Mutating an antibody Fv against a zinc-ribbon domain protein

The antibody covered a surface made of exposed strands and an adjoining loop on a zinc-ribbon domain-containing protein from Eubacteriales. The strands offered mostly aromatic side chains, while the loop mixed acidic, aromatic and polar ones. Every structure and outcome described here came from computational prediction, and none was tested experimentally.

Target sequence: MMKCDCEERIGLEINSYNLFINLKDFFEQQEQEGLFLDIKVDEPYYLWRNGNREVAYYATKWYKCKCCGCLWEFEYPDFPQKGFVKKYKDGIYNGTQVIDSKIK

Starting antibody: VH: EVQLVESGGGLVQPGGSLRLSCAASGFTIDDDNLVWVRQAPGKGLEWVAFIDVNDDETYYADTMKGRFTISRDNSKNTLYLQMNSLRAEDTAVYYCTRRYKSPKDTPVWGQGTLVTVSS VL: DIQMTQSPSSLSASVGDRVTITCSASSSHGRIYWYQQKPGKSPKPWIYRTHNLDSGVPSRFSGSGSGTDFTLTISSLQPEDFATYYCQHSDFFSLTFGQGTKVEIK

In silico complex, binder last:
Amino acid sequence: MMKCDCEERIGLEINSYNLFINLKDFFEQQEQEGLFLDIKVDEPYYLWRNGNREVAYYATKWYKCKCCGCLWEFEYPDFPQKGFVKKYKDGIYNGTQVIDSKIK
Amino acid sequence: EVQLVESGGGLVQPGGSLRLSCAASGFTIDDDNLVWVRQAPGKGLEWVAFIDVNDDETYYADTMKGRFTISRDNSKNTLYLQMNSLRAEDTAVYYCTRRYKSPKDTPVWGQGTLVTVSS
Amino acid sequence: DIQMTQSPSSLSASVGDRVTITCSASSSHGRIYWYQQKPGKSPKPWIYRTHNLDSGVPSRFSGSGSGTDFTLTISSLQPEDFATYYCQHSDFFSLTFGQGTKVEIK
């Protein structure tokens, strides 16, 4: 029977290089062992609009757990931005932060 | 209007020191991450130093470590680069720039200030 | 040490040509940005996070790629596109620029 420990894990901000490497190795190991699927990132975590201009940031990786179906969103650090991991327990992505700016 | 203006460049002998300034207007430097980038004549771009607005941690490219110091003075809205033990290979135009932090942030580059390290 | 290989280092093309500039990084874990620089001017942000055009960048420009290999494409070269283009890779503690590609128009 396939087991996971996703319920015991939480999202976090990546504030050190060692933490980043440990997280990267963890997710890659889960994928290699067949517990997590590396799936297409098709929703941005950040969307800004100003009239005709749209700016979207997409996370580096999404992983879906085959056991519990939760979705993991993993944004690698993009110096000087530090990155993050977020969990979506029901596997439904709702993490897009939308900011609309008025057109002058 | 958002602007960055570098100053303090000039001619200096090897082993000498020079302090560059980057005056910001249209935004406050305690809100944004600023980076020093340089370009040797006829060459490409090379990052130099960065100071994180949130905790004032400083970061340097390996080749500048120990010789250059980035700092800021929020009361003057100005970023600084202290350059010591200068070498001929430090000859470049030095730019300060504001990087993206979020999609709404428009990157800004200054016009640059030339540093020439020569006997 | 992150290494960035940008090619070609220069090219010459006619108005209307399709131009492709490539950039390869020694790390697959960072983000790619592109800059345009004209002689005597500071670099201008051009493409951020691989494919997003900066404000005012004409739609004939596009960026693509993933992992270690990235491209900037000009679908129909115009006279105002004469410039040097730089890719820039960023990851946890480093920013690395490619050596640049000079685009000349005949």
């Amino acid at each position: 029977m396939m087991k996971c420990d996703c319920e015991e894990r939480i999202g976090l901000e990546i504030n050190s290089y060692n933490l980043f490497i440990n997280l990267k190795d963890f997710f890659e190991q889960q994928e290699q062992e067949g517990l997590f699927l590396d799936i297409k990132v098709d929703e941005p975590y950040y969307l800004w609009r100003n009239g005709n201009r749209e700016v979207a940031y997409y996370a580096t990786k999404w992983y879906k757990c085959k056991c519990c179906g939760c979705l993991w969103e993993f944004e690698y650090p993009d110096f000087p931005q530090k990155g993050f991991v977020k969990k979506y327990k029901d596997g439904i992505y709702n993490g897009t932060q939308v900011i609309d700016s008025k057109i002058k | 209007e958002v602007q960055l203006v570098e100053s303090g460049g000039g001619l200096v002998q090897p082993g000498g020191s020079l302090r560059l300034s980057c005056a910001a207007s249209g935004f406050t430097i305690d809100d944004d991450n600023l980076v020093w980038v340089r370009q040797a004549p006829g060459k490409g771009l090379e990052w130099v130093a960065f100071i994180d607005v949130n905790d004032d941690e400083t970061y340097y490219a390996d080749t500048m470590k120990g010789r250059f110091t980035i700092s800021r003075d929020n009361s003057k809205n100005t970023l600084y680069l202290q350059m010591n033990s200068l070498r001929a290979e430090d000859t470049a135009v030095y730019y300060c720039t504001r990087r993206y932090k979020s999609p709404k942030d428009t990157p800004v580059w200054g016009q640059g200030t030339l540093v020439t390290v020569s006997s | 040490d992150i290494q960035m290989t940008q090619s070609p280092s220069s090219l010459s093309a006619s108005v209307g040509d399709r131009v492709t500039i490539t950039c390869s990084a020694s790390s697959s874990h960072g983000r790619i940005y592109w800059y345009q620089q004209k002689p005597g001017k500071s670099p201008k942000p051009w493409i951020y996070r691989t494919h997003n055009l900066d404000s005012g960048v004409p739609s004939r420009f596009s960026g693509s790629g993933s992992g270690t290999d990235f491209t900037l494409t000009i679908s129909s070269l115009q006279p105002e596109d004469f410039a040097t283009y730089y890719c820039q890779h960023s990851d946890f503690f480093s920013l690395t620029f490619g050596q640049g590609t000079k685009v000349e128009i005949k």

Numbering runs sequentially along each chain, not by an antibody scheme. Antibody residues are labelled heavy or light, and unlabelled residues belong to the target. Each variant was built on the best design so far, the incumbent, and compared with it.

The first variant put aspartate in place of light Asn52, a CDR-L2 residue that only grazed Ala56. Predicted binding was sharply reduced, and no reliable complex emerged. So faint a contact does not explain the drop, though extra negative charge may have been unwelcome on a face bearing Glu75 and Asp78.

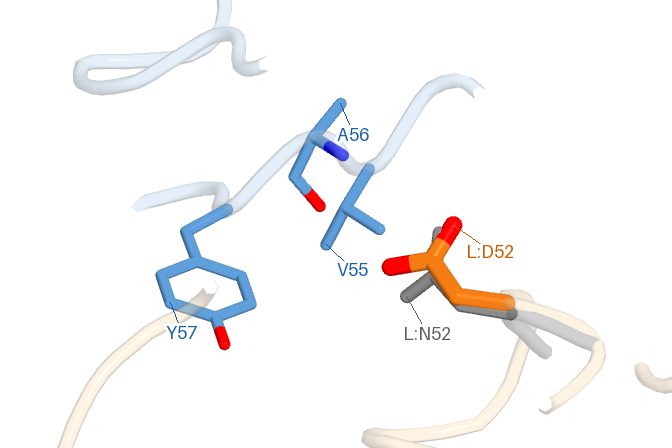
Aspartate in place of light Asn52 near Val55, Ala56 and Tyr57, with the old side chain gray, the new one orange and target residues blue. These views use one predicted model apiece and draw its polar contacts as dashes; the discussion ignores those that don't recur across predictions.

Next came histidine in place of heavy Tyr100, whose backbone hydrogen-bonded to Gln81, and proline in place of heavy Asp105, which had no lasting contact. This CDR-H3 pair improved predicted binding and became the incumbent. The histidine kept the backbone bond, and the proline settled against Trp48, Arg53 and Val55. A nonpolar ring plausibly suited that strand surface better than a carboxylate, but the two mutations were not tested separately.

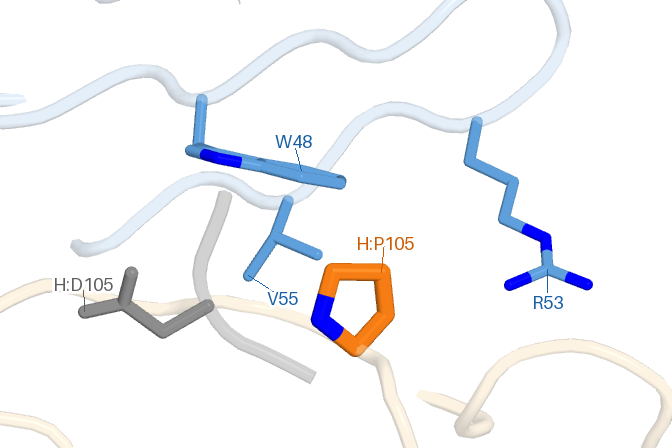
Proline in place of heavy Asp105 beside Trp48, Arg53 and Val55, with the old antibody laid onto the new pose.

One variant combined tyrosine in place of heavy Phe50, which lay against Phe79 and Pro80, tryptophan in place of light Phe93, which touched Tyr17, and arginine in place of light Ser94, which brushed Phe79. Predicted binding was reduced. The tyrosine hydrogen-bonded to the Phe79 backbone, the tryptophan stayed on Tyr17, and the arginine found no partner. The antibody shifted and heavy Tyr59 left Phe79, so disturbed packing may have outweighed the new bond.

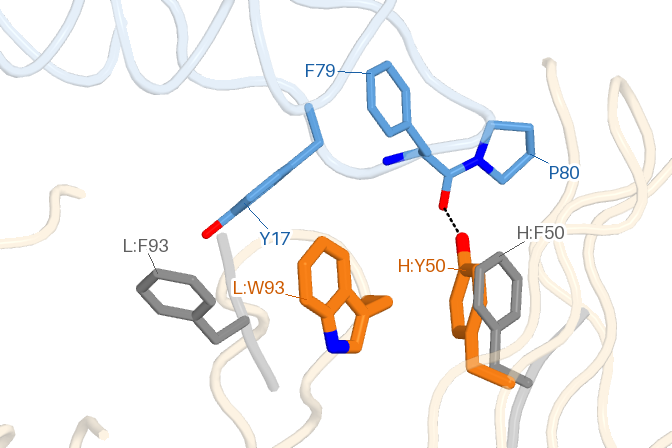
Tyrosine in place of heavy Phe50 and tryptophan in place of light Phe93 near Tyr17, Phe79 and Pro80, with the old antibody laid onto the new pose.

Aspartate then went in place of heavy Asn33, which rested on Pro80 from CDR-H1. Predicted binding improved, making this the incumbent. The Pro80 contact remained, but CDR-H3 rearranged: heavy His100 gave up its bond to Gln81, and both it and heavy Lys101 hydrogen-bonded to Tyr57. The benefit was probably indirect, through the seating of that loop.

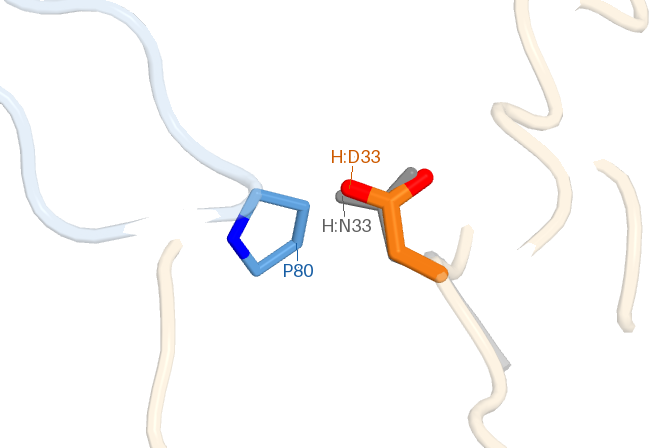
Aspartate in place of heavy Asn33 beside Pro80.

Light Arg31 in CDR-L1 formed a salt bridge with Glu75, hydrogen-bonded to Thr60 and the Tyr58 backbone, and touched Asp78. Light Phe92 in CDR-L3 lay against Ile14 through Tyr17 and Pro77. With serine in place of the arginine and leucine in place of the phenylalanine, predicted binding was greatly reduced, leaving no trustworthy pose. Serine lacks the charge and reach of arginine, and leucine the flat face of a ring, so either could have been responsible.

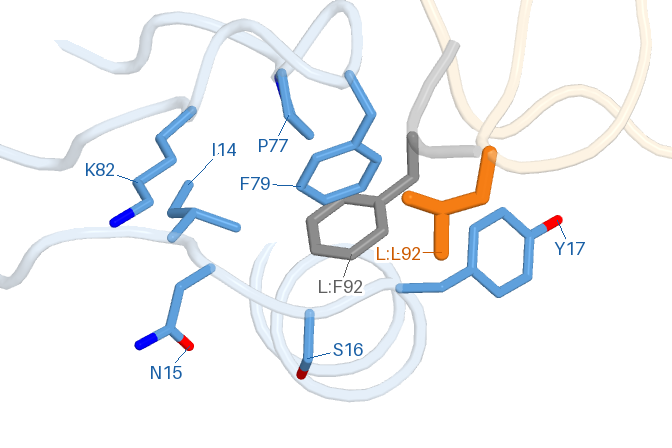
Leucine in place of light Phe92 near Ile14 through Tyr17, Pro77 and Phe79.

Leucine in place of light Phe92 was also paired with aspartate in place of light Ser90, which hydrogen-bonded to Asp78 and touched Phe79. The result was a steep reduction in predicted binding, without a dependable complex. A carboxylate beside Asp78 would likely repel it, although the leucine may have contributed.

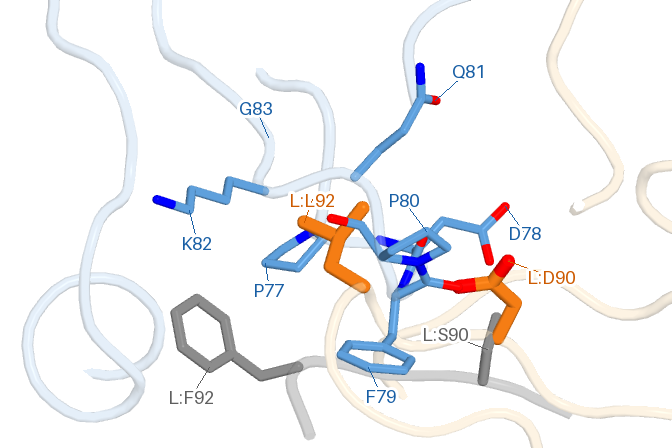
Leucine in place of light Phe92 and aspartate in place of light Ser90 beside Pro77 through Gly83, laid onto the earlier design's pose.

Another variant had proline in place of heavy Ser102, which touched Tyr46 and Tyr57 and hydrogen-bonded to Gln81. It also had phenylalanine in place of heavy Lys104, which skimmed Tyr46, and tyrosine in place of light Phe93, on Tyr17. Predicted binding was improved, and all three were carried forward. The proline kept both tyrosine contacts without the Gln81 bond, the phenylalanine remained peripheral, and the new tyrosine added a hydrogen bond to the Tyr17 backbone. That bond or a stiffer CDR-H3 could have helped.

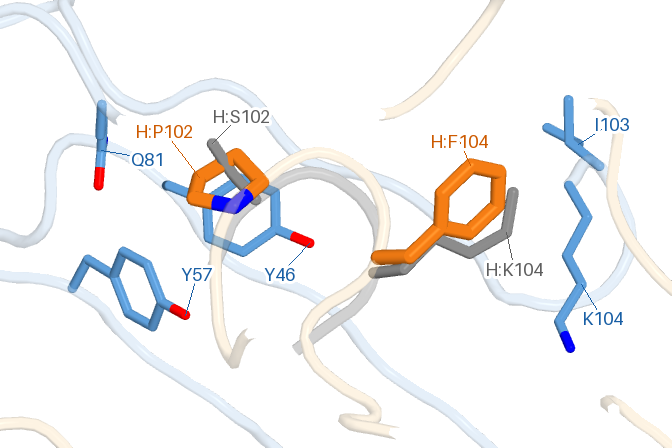
Proline in place of heavy Ser102 and phenylalanine in place of heavy Lys104 near Tyr46, Tyr57 and Gln81.

Arginine was tried alone in place of light Phe92, whose ring by now touched Phe20 as well as Ile14 through Tyr17 and Pro77. Predicted binding was reduced drastically, and no convincing pose remained. A long, charged side chain presumably fitted poorly among these largely nonpolar neighbours.

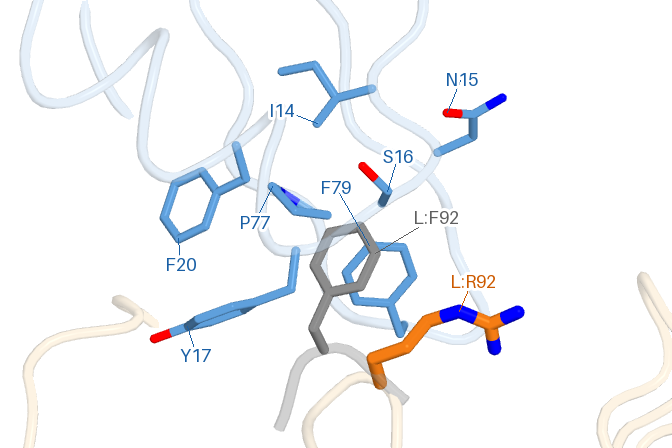
Arginine in place of light Phe92 near Ile14 through Tyr17, Phe20 and Pro77.

Aspartate in place of light Phe92, at the same site, reduced predicted binding, though less severely. It reached only Tyr17, and heavy Phe50 and heavy Tyr59 both lost Phe79. Since charges of both signs fared worse, the site probably valued the ring's broad nonpolar surface.

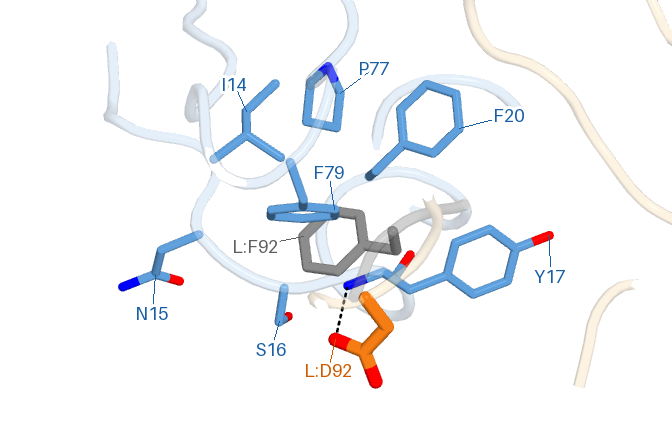
Aspartate in place of light Phe92 near Ile14 through Tyr17, Phe20 and Pro77.

With serine in place of light Asp91, which was only marginally in contact with Phe79, predicted binding was essentially unchanged, and the incumbent stayed. The serine was just as peripheral, which likely explains the tolerance. Heavy Arg99 lost its salt bridge with Asp78 at no evident net cost.

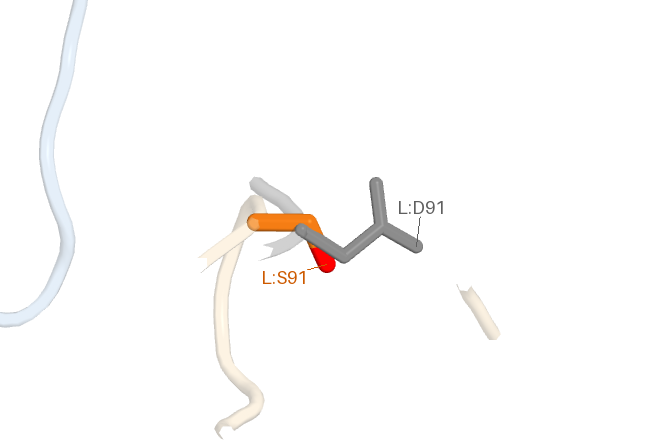
Serine in place of light Asp91, with no target residue close enough to be drawn.

The following variant centred on the partners of Tyr57. It put phenylalanine in place of heavy His100, which hydrogen-bonded to it, valine in place of heavy Pro102, which touched it and Tyr46, and isoleucine in place of light Tyr48, a framework residue against it and Val55. A large reduction in predicted binding followed. The phenylalanine kept contact but no hydrogen bonds, and the isoleucine lost touch with the target. The valine additionally reached Tyr45 and Gln81, which apparently could not offset the losses around Tyr57 and of heavy-chain packing on Phe79.

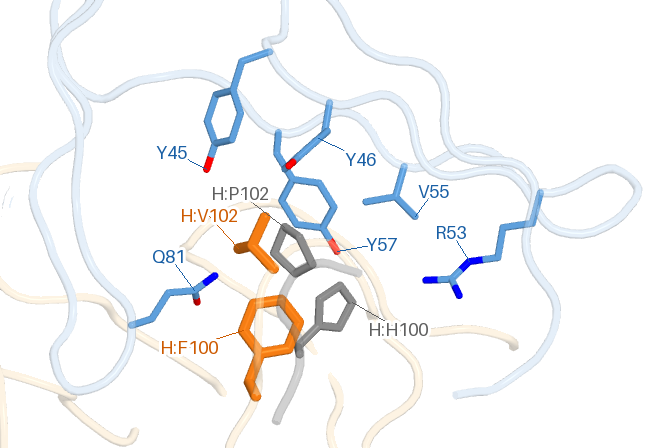
Valine in place of heavy Pro102 and phenylalanine in place of heavy His100 near Tyr45, Tyr46, Val55, Tyr57 and Gln81.

Glutamate in place of heavy Asp55, at the edge of Lys82, came with alanine in place of heavy Pro102, against Tyr46 and Tyr57. Predicted binding was much reduced. The glutamate made no stable contact, while the alanine left Tyr46 and bonded to Gln81 through its backbone. The pose moved, and heavy His100 and heavy Lys101 lost their backbone bonds to Tyr57. Proline may have been holding the loop in shape, though this pair could not prove it.

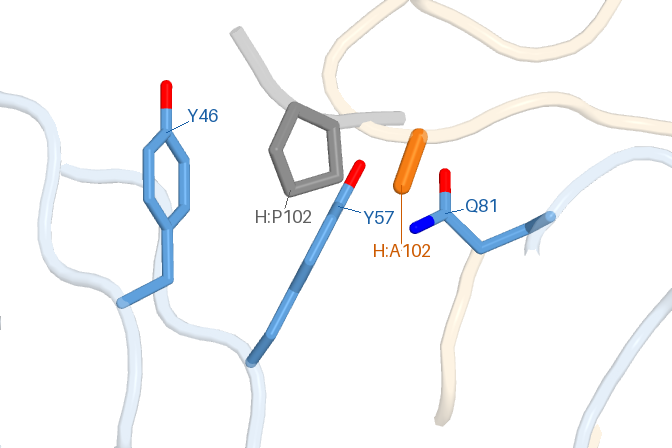
Alanine in place of heavy Pro102 near Tyr46, Tyr57 and Gln81.

Threonine in place of light Gly30, which just reached Pro77, left predicted binding about level and was not kept. It touched Thr60, suggesting there was room for a small side chain but little to gain.

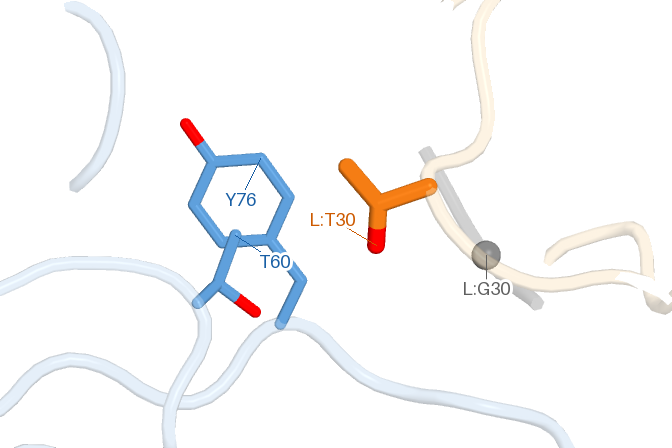
Threonine in place of light Gly30 near Thr60 and Tyr76, with the old antibody laid onto the new pose.

Lysine went in place of heavy Arg99, which formed a salt bridge with Asp78, hydrogen-bonded to the Phe79 backbone and touched Pro80. Predicted binding was effectively unchanged, so the arginine remained. The lysine only skirted those residues, but heavy Asp55 gained a salt bridge with Lys82, which may have compensated.

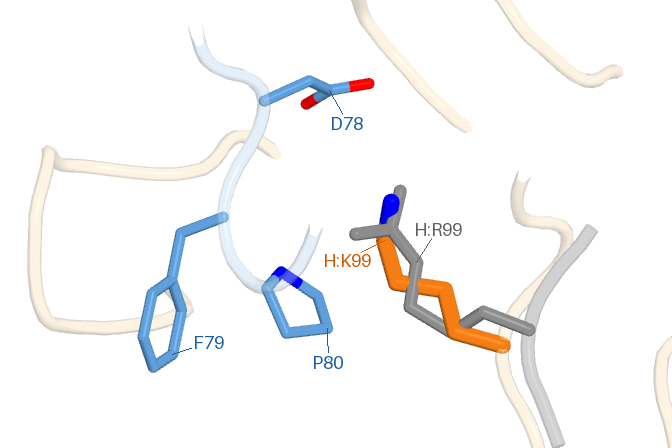
Lysine in place of heavy Arg99 near Asp78, Phe79 and Pro80.

A further variant put phenylalanine in place of heavy Tyr59, against Phe79, isoleucine in place of light Gly30, near Pro77, and glutamate in place of light Tyr33, which hydrogen-bonded to Asp78. Predicted binding was severely reduced, with no credible complex. Repulsion between the glutamate and Asp78 seemed the likeliest cause, though it was not isolated.

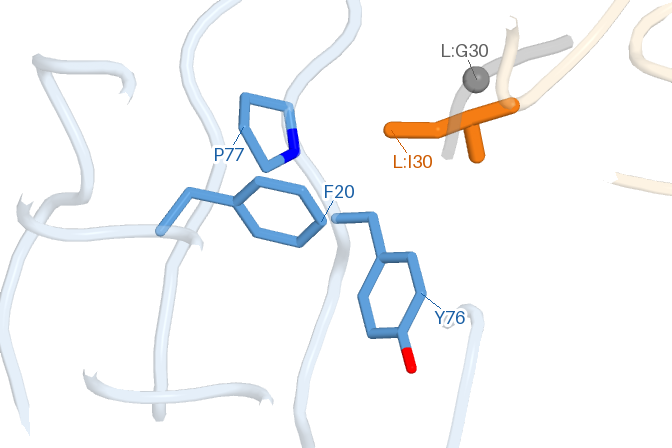
Isoleucine in place of light Gly30 near Phe20, Tyr76 and Pro77.

Light Arg49 touched Tyr57, hydrogen-bonded to the Tyr58 backbone and formed a salt bridge with Glu75. Serine went in its place, along with phenylalanine in place of light Tyr48, on Val55 and Tyr57, and arginine in place of light Ser94, near Phe79. Together they strongly reduced predicted binding. The phenylalanine preserved its contacts, but the serine and new arginine held none, and the antibody shifted. Losing the link to Glu75 was a plausible cause, though the same new arginine also appeared in an earlier variant that shifted and fared worse.

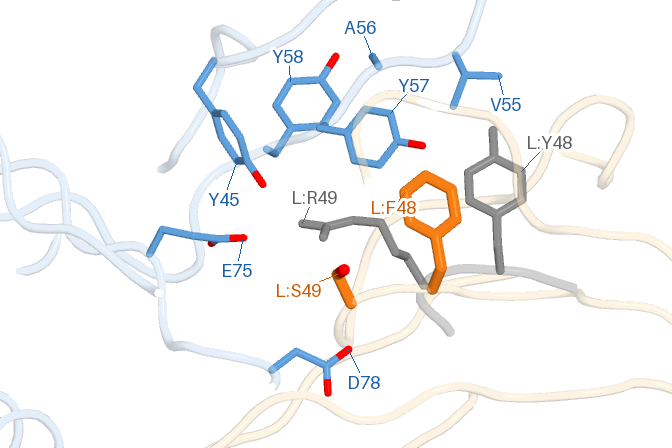
Serine in place of light Arg49 and phenylalanine in place of light Tyr48 near Val55, Tyr57, Tyr58, Glu75 and Asp78.

The best design overall carried heavy Asp33, heavy His100, heavy Pro102, heavy Phe104, heavy Pro105 and light Tyr93. Its predicted binding was greatly improved over the start, and its interface was modelled with confidence.

Final antibody: VH: EVQLVESGGGLVQPGGSLRLSCAASGFTIDDDDLVWVRQAPGKGLEWVAFIDVNDDETYYADTMKGRFTISRDNSKNTLYLQMNSLRAEDTAVYYCTRRHKPPFPTPVWGQGTLVTVSS VL: DIQMTQSPSSLSASVGDRVTITCSASSSHGRIYWYQQKPGKSPKPWIYRTHNLDSGVPSRFSGSGSGTDFTLTISSLQPEDFATYYCQHSDFYSLTFGQGTKVEIK

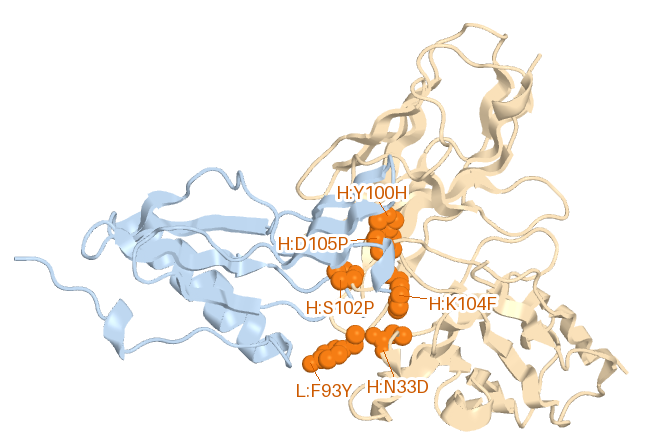
The final complex, with the target pale blue, the antibody pale orange and side chains that differ from the start as orange spheres.

For this target, the predictions favored arginines at light 31 and 49 to meet Glu75, and neutral hydrogen-bond donors at light 33 and 90 to meet Asp78. They favored phenylalanine at light 92 against Tyr17, Phe20 and Pro77, tyrosine beside it at light 93, and aromatic rings at heavy 50 and 59 against Phe79. Over the strands, they favored an aromatic at light 48, histidine at heavy 100 bonding to Tyr57, and prolines at heavy 102 and 105 against Tyr46, Trp48, Val55 and Tyr57.

Much of that rested on grouped mutations. The firmest evidence came from single ones, which favored aspartate at heavy 33, disfavored aspartate at light 52 and either charge at light 92, and showed some latitude at light 30, light 91 and heavy 99. More tentatively, the predictions argued against acids at the light-chain positions facing Asp78 and against shortening the arginines that reached Glu75.